User: How can a small protein hold on to a surface where greasy side chains sit among charged and polar ones, many of them on loops? The target is translation initiation factor 6, and the binder is a 67-residue minibinder.

Target: MLQLLDFNENPNIGIYCRTNDSIVFLQKSLSKKTKQVVGKILDVKVLELCIADSTIIGSLLTFNSSGAIVTAFATAETFSALEEQGLRVFPIRDVINAAGNDILANDHGALVHPDLKNTTVKKISETLDVPVHKGTIASLGTVGMTAVVTNKGCLCHPKTTVEEKQQLEKVFDVDVMIGTVNHGFPMIGSGLVANTKGAIIGKMTTGIEMGRIEEALGFLE

Starting binder: GNVNLDVLLPYVEEEILRKAVRYAKVQVLKNKEGQVLLIVEYKNEKGETEVAFSFYDKQAREIIARL

A model of the two together, with the target as the first chain:
């Protein structure tokens, strides 16, 4: 269930979109046809969301089946929209608060930017209902953009170390592979939006890159 | 763009800055409580946002003062 797709001719679709196995949150500016394709490929309910008067949902939000971590600049309307989906909501107020960039999560675990305060880490764990670990991917703290993880697999930055890969496998309870998106771009989360049922990937992504994505995320059957 | 991206080095990894560094779109948001959110979108030569970050209150104010 893979589809090449750009948002408004931008192949970096993961900046504007976040999904789990039940819901995808999309920016309001996308066409109805684009939203319908995304919902079909990911096999999820499609909801429009605006966070902090911004469309960069993928950078400002991380969520799993239990909860959502979002910038404290989100409005009460945004908090209510997330809560209406049955998600616990934690408005992050830490010094680095790009929740989508700084937090990588599935339903088994989360990895977070090592500079987050321990009080923030505790709130993330309570909200997402998973153990939380500090770490890096390719020595980068922006772990929500250096990898994409589902409940089925993980694709990460090509410079991910053996130690980082082993941590990812343990934290997320999935096999982990390295790769790129959009013709050699290493920030996986910018170009790839995936759950256990499907993936959308920026149109610059090559056939070789697509094959690696299918293998990493368990779509080869 | 017009932003001195070197001011972001303490907060953003240099490899990300080098890959995205033709210009940045900067938004400054302020809530009713007077707290500040700075959003920085790093754009390639085609104007496509490749990476985006946000900085909250104290860090946002420090970065804004250097822009």
């Amino acid at each position: 269930m893979l589809q090449l797709l750009d948002f408004n001719e931008n192949p970096n679709i993961g900046i504007y979109c976040r999904t789990n196995d039940s819901i995808v949150f999309l920016q309001k500016s996308l066409s109805k046809k684009t939203k319908q394709v995304v919902g079909k490929i990911l096999d999820v309910k499609v909801l429009e969301l605006c966070i902090a008067d911004s469309t960069i949902i993928g950078s400002l939000l991380t969520f799993n089946s239990s909860g959502a971590i979002v910038t404290a600049f989100a409005t009460a309307e945004t908090f209510s929209a997330l809560e209406e989906q049955g998600l616990r909501v934690f408005p992050i107020r830490d010094v680095i608060n790009a929740a989508g960039n700084d937090i990588l999560a599935n339903d088994h675990g989360a990895l977070v930017h090592p500079d987050l305060k321990n009080t923030t880490v505790k709130k993330i764990s309570e909200t997402l209902d998973v153990p939380v670990h500090k770490g890096t991917i390719a020595s980068l703290g922006t772990v929500g953009m250096t990898a994409v993880v589902t409940n089925k697999g993980c694709l990460c930055h090509p410079k991910t170390t053996v130690e980082e890969k082993q941590q990812l496998e343990k934290v997320f309870d999935v096999d982990v592979m390295i790769g790129t998106v959009n013709h050699g771009f290493p920030m996986i989360g910018s170009g790839l939006v995936a759950n256990t049922k499907g993936a959308i990937i920026g149109k610059m992504t090559t056939g070789i890159e697509m094959g690696r994505i299918e293998e990493a995320l368990g779509f080869l059957e | 763009g017009n932003v001195n991206l070197d001011v972001l080095l303490p907060y953003v990894e240099e490899e990300i800055l080098r890959k995205a560094v033709r210009y940045a779109k900067v938004q400054v948001l302020k809530n009713k409580e007077g707290q500040v959110l700075l959003i920085v979108e790093y754009k390639n030569e085609k104007g496509e946002t490749e990476v985006a970050f946000s900085f909250y209150d104290k860090q946002a104010r420090e970065i804004i003062a250097r822009l």

Reply: It has to cover nonpolar groups while finding partners for the polar ones it takes out of water. All structures and binding outcomes here are computed, not measured. Each mutant is built on and compared with the baseline, the best design so far.

User: Briefly, what do L29F and N31E do to binding?

Reply: They are predicted to impair it. These replacements add a ring and a negative charge to the binder's first strand. Neither the start nor the mutant can be placed reliably on the target, so contacts offer no explanation.

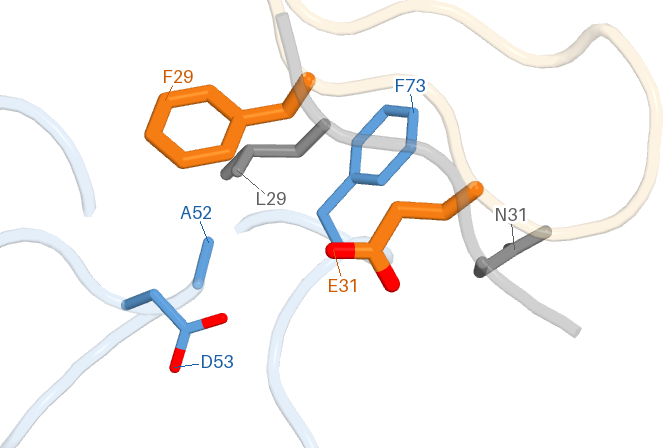
L29F and N31E, with old side chains gray, new ones orange, and target Ala52, Asp53 and Phe73 blue. Each close-up shows one of several predicted models, with close polar atoms joined by dashes; only those that persist from model to model count as bonds in the text.

User: Should L37V go into the affinity-maturation round?

Reply: No; it seems to undermine modelled binding. Valine shortens a nonpolar side chain on the binder's second strand, but the docking remains too uncertain to say why that matters.

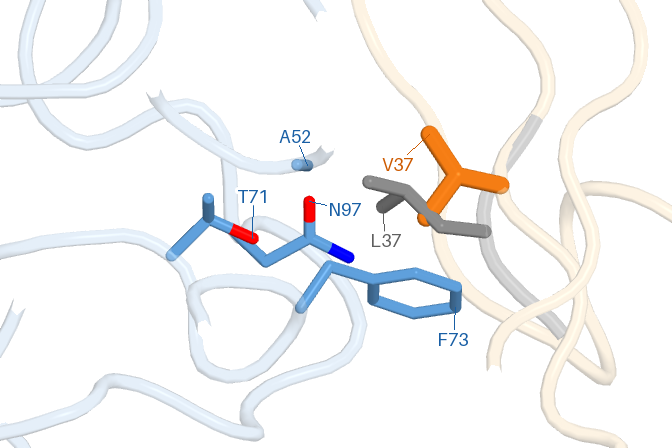
L37V with target Ala52, Thr71, Phe73 and Asn97.

User: Would E50L with A52R be a step backward?

Reply: Yes, predicted binding worsens. The binder's third strand loses an acid and gains a bulky cation, again without a dependable complex to interpret.

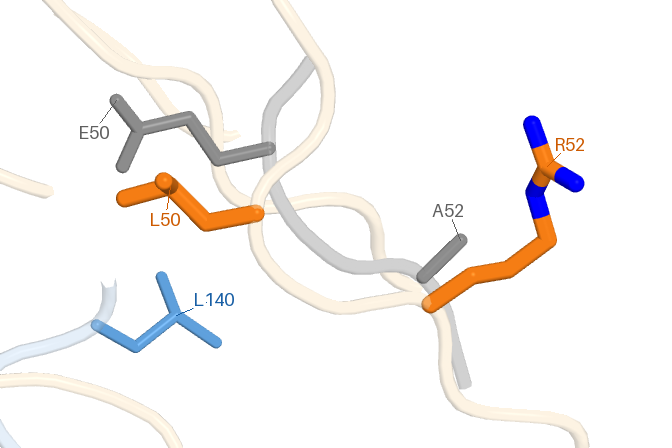
E50L and A52R with target Leu140, the old binder overlaid on the new pose.

User: Is binding gained or reduced with E13Q and S54Q?

Reply: Reduced, the prediction says. A binder loop loses a charge and a small third-strand residue grows longer. Their contacts are unresolved, and neither can be blamed alone.

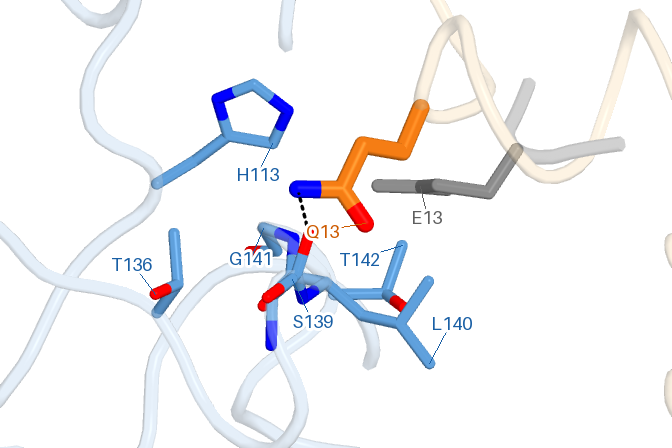
E13Q with target Leu140, Gly141 and Thr142.

User: Does E13Q paired with S54V disrupt association?

Reply: Yes, computed association suffers. The same loop replacement now accompanies a branched, nonpolar residue on the strand. No trustworthy arrangement emerges, and the start remains the baseline.

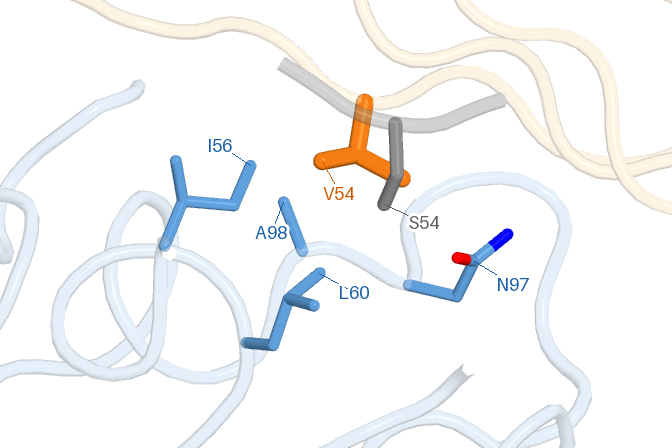
S54V with target Ile56, Leu60, Asn97 and Ala98.

User: Might the mutant with N31R and E50V bind more poorly?

Reply: No; it is expected to bind far better, and it becomes the baseline. A credible complex appears, in which binder Val50 rests against target Phe185 and hydrogen-bonds through its backbone to target Ser190. Binder Arg31 lies on target Phe73 and bonds to the backbone of target Ala72, though near the like charge of target Arg93. Valine plausibly suits an aromatic neighbour better than glutamate does, but the two effects are not separated.

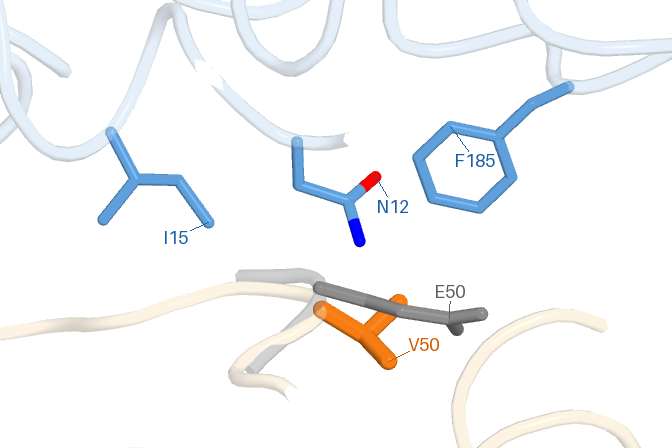
E50V with target Asn12, Ile15 and Phe185.

User: In brief, R31N plus V51F and binding?

Reply: Predicted binding improves, and both are kept. On the binder's third strand, Val51 only grazes the target, whereas Phe51 packs against target Met187. The restored binder Asn31 gives up the backbone bond but still touches target Phe73. Better nonpolar packing, relief of repulsion from target Arg93, or both could explain the gain.

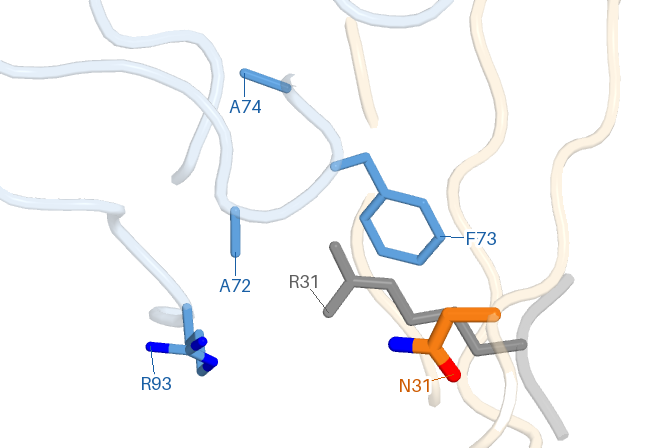
R31N with target Ala72, Phe73 and Arg93.

User: Does S54Q alone belong in affinity maturation?

Reply: No; it severely undermines predicted binding. Binder Ser54 hydrogen-bonds to target Asn97, while glutamine instead presses on target Leu60 and Ala98. Binder Gln27 also loses its bond to target Asp53, suggesting that the extra length shifts the fit.

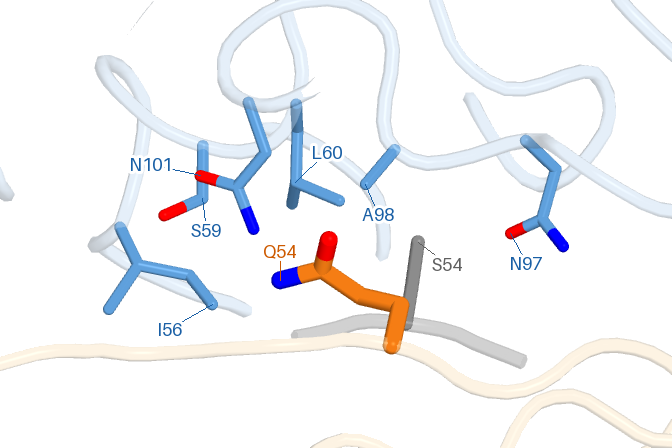
S54Q with target Leu60, Asn97 and Ala98.

User: Would E41L with F55D set this binder back?

Reply: Yes, modelled binding worsens sharply. In the baseline, binder Glu41 on the second strand leans on target Ile56, and binder Phe55 on the third just brushes target Asn97. The mutant has no reliable placement. Aspartate generally suits strands poorly, but either replacement could be responsible.

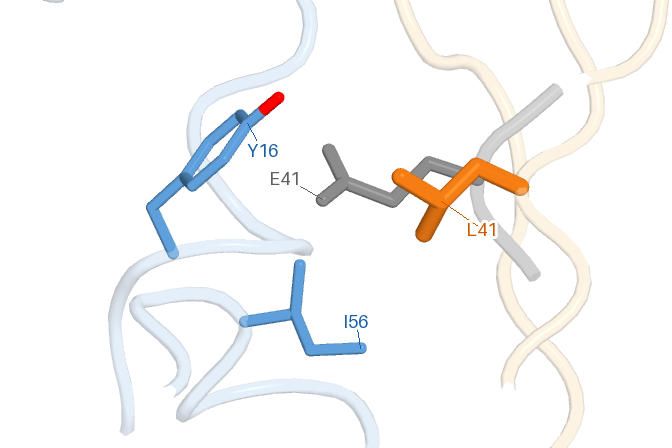
E41L with target Tyr16 and Ile56.

User: Do E48Q and S54L bring a gain or a reduction?

Reply: A predicted reduction. Binder Gln48, in a loop, keeps the contact with target Asn10 and adds a bond to the backbone of target Glu9. Binder Leu54 trades the bond to target Asn97 for packing on target Leu60 and Ala98. That echoes glutamine, so this position may need a small polar side chain.

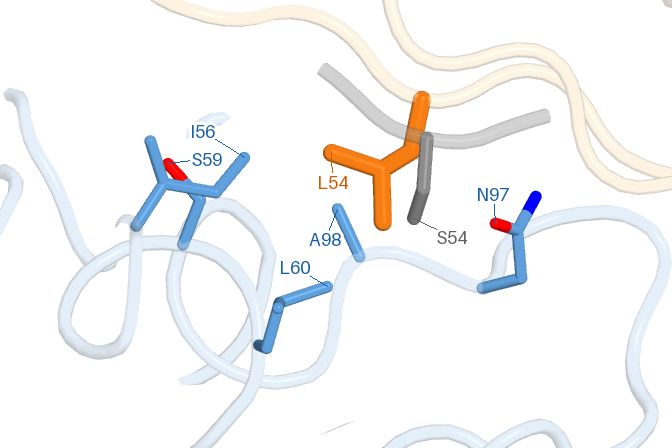
S54L with target Leu60, Asn97 and Ala98.

User: Does Q35E disrupt association with the target?

Reply: No, association is predicted to strengthen, making this the baseline. On the binder's second strand, Gln35 scarcely reaches target Phe73, while Glu35 packs against it and forms a salt bridge with target Arg93. Charge pairing probably helps. Elsewhere, binder Glu14 gains a hydrogen bond to target His157 and contacts with target Leu140 and Met187.

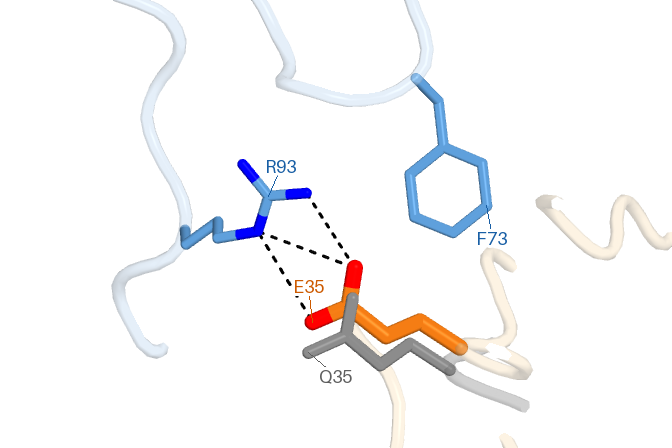
Q35E with target Phe73 and Arg93.

User: Might E35T with V50A bind more poorly?

Reply: Yes, much poorer binding is expected. Binder Thr35 cannot make the salt bridge and hardly meets target Phe73. Binder Ala50 makes a backbone bond to target Ser190 but offers less nonpolar surface than valine, whose contacts are light in this baseline. Binder Glu14 also loses the contacts it has just gained, so several losses may contribute.

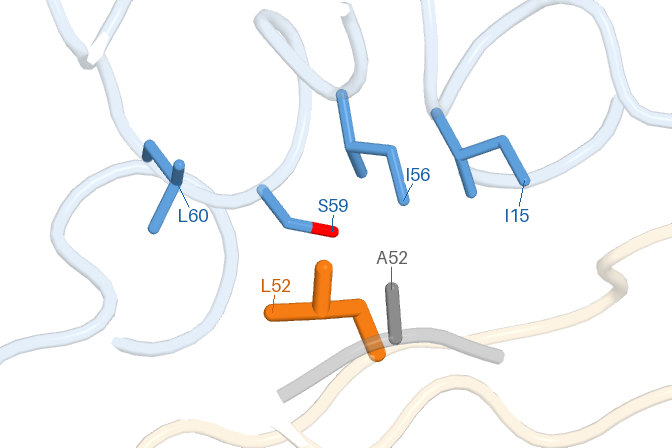
A52L with target Ile15, Ile56, Ser59 and Leu60.

User: Taking A52L separately, on the same baseline: briefly, its effect on binding?

Reply: It greatly impairs predicted binding. Binder Ala52 nestles against target Ile56, its backbone bonded to target Asn101. With leucine, no convincing complex forms. Together with the earlier arginine mutant, this suggests there is little room here.

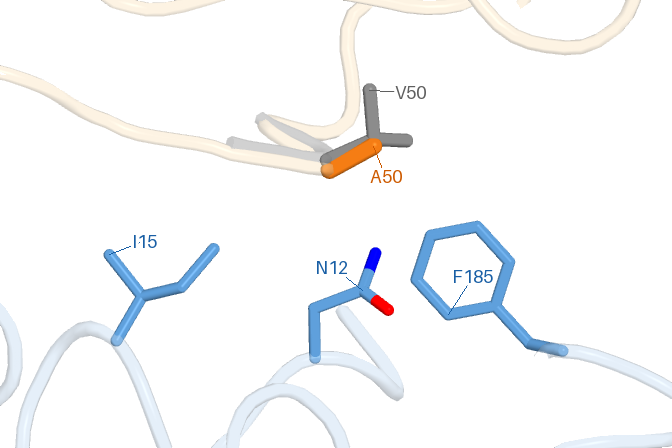
V50A with target Asn12, Ile15 and Phe185.

User: Should E33K go into affinity maturation?

Reply: It is optional; computed binding is about the same, and the baseline stays. Binder Glu33, in a loop, has no lasting target contact. Lysine comes near the like charge of target Arg93, apparently at little cost.

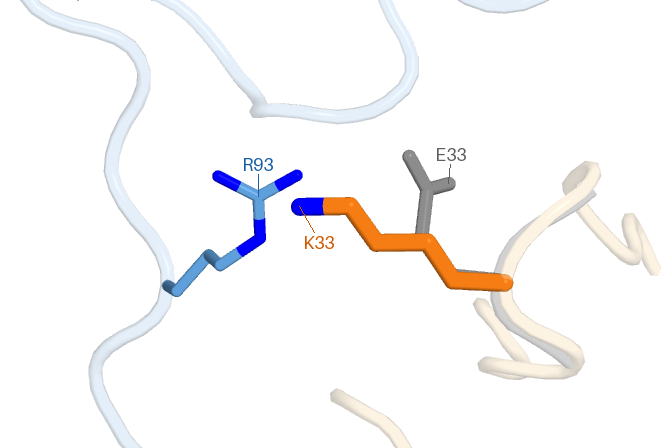
E33K with target Arg93.

User: Would E14D with E48F be a step backward?

Reply: Yes, predicted binding declines. Both sit in binder loops. The shorter Asp14 still touches target Leu140 but no longer reaches target His157 or Met187. Binder Phe48 keeps target Asn10 and swaps target Pro11 for Glu9. Lost reach is a plausible cause, though it is not isolated.

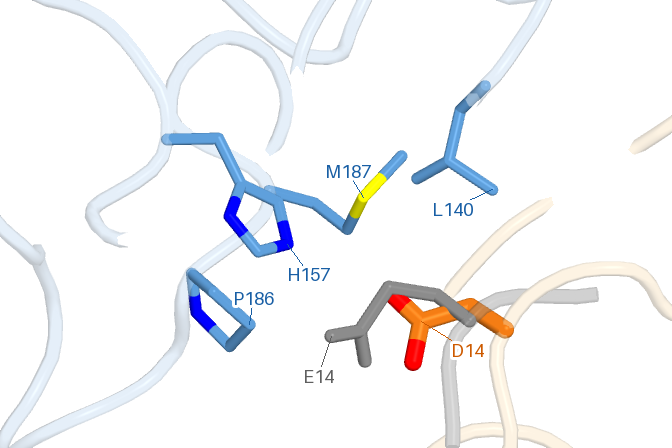
E14D with target Leu140, His157 and Met187.

User: Is binding gained or reduced with E33W and V36F?

Reply: Reduced, by prediction. Binder Trp33 finds no steady partner, and binder Phe36 on the second strand only skims target Phe73, as valine does. Packing is lost elsewhere, including between binder Phe51 and target Met145, so the harm may be indirect.

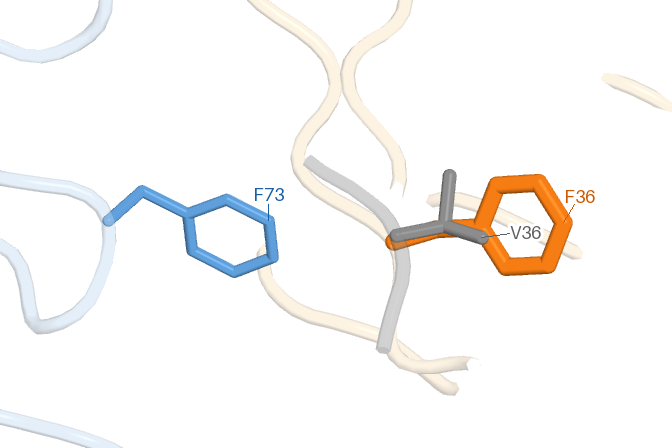
V36F with target Phe73.

User: Which design ranks highest, and what does this target want?

Reply: The design carrying Q35E, E50V and V51F, which is predicted to bind far better than the start.

Its sequence: GNVNLDVLLPYVEEEILRKAVRYAKVQVLKNKEGEVLLIVEYKNEKGETVFAFSFYDKQAREIIARL

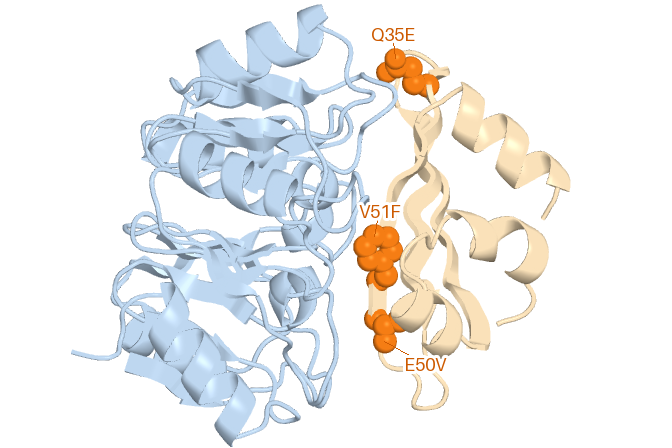
The whole final complex, target pale blue and binder pale orange, with side chains that differ from the start as orange spheres.

The predictions favor nonpolar side chains on the binder's strands: Leu29 and Leu37 against target Phe73, Phe51 against target Met145 and Met187, and Val50 near target Phe185. Around these they favor acids with enough reach, namely binder Glu35 for target Arg93 and binder Glu14 for target His157.

They also favor keeping binder Ala52 tiny beside target Ile56, and binder Ser54 small and polar near target Asn97. Bulk at those two positions is the clearest thing to avoid. Paired replacements argue, less certainly, against shortening binder Glu14 or Glu35 and against replacing binder Glu41 and Phe55 together.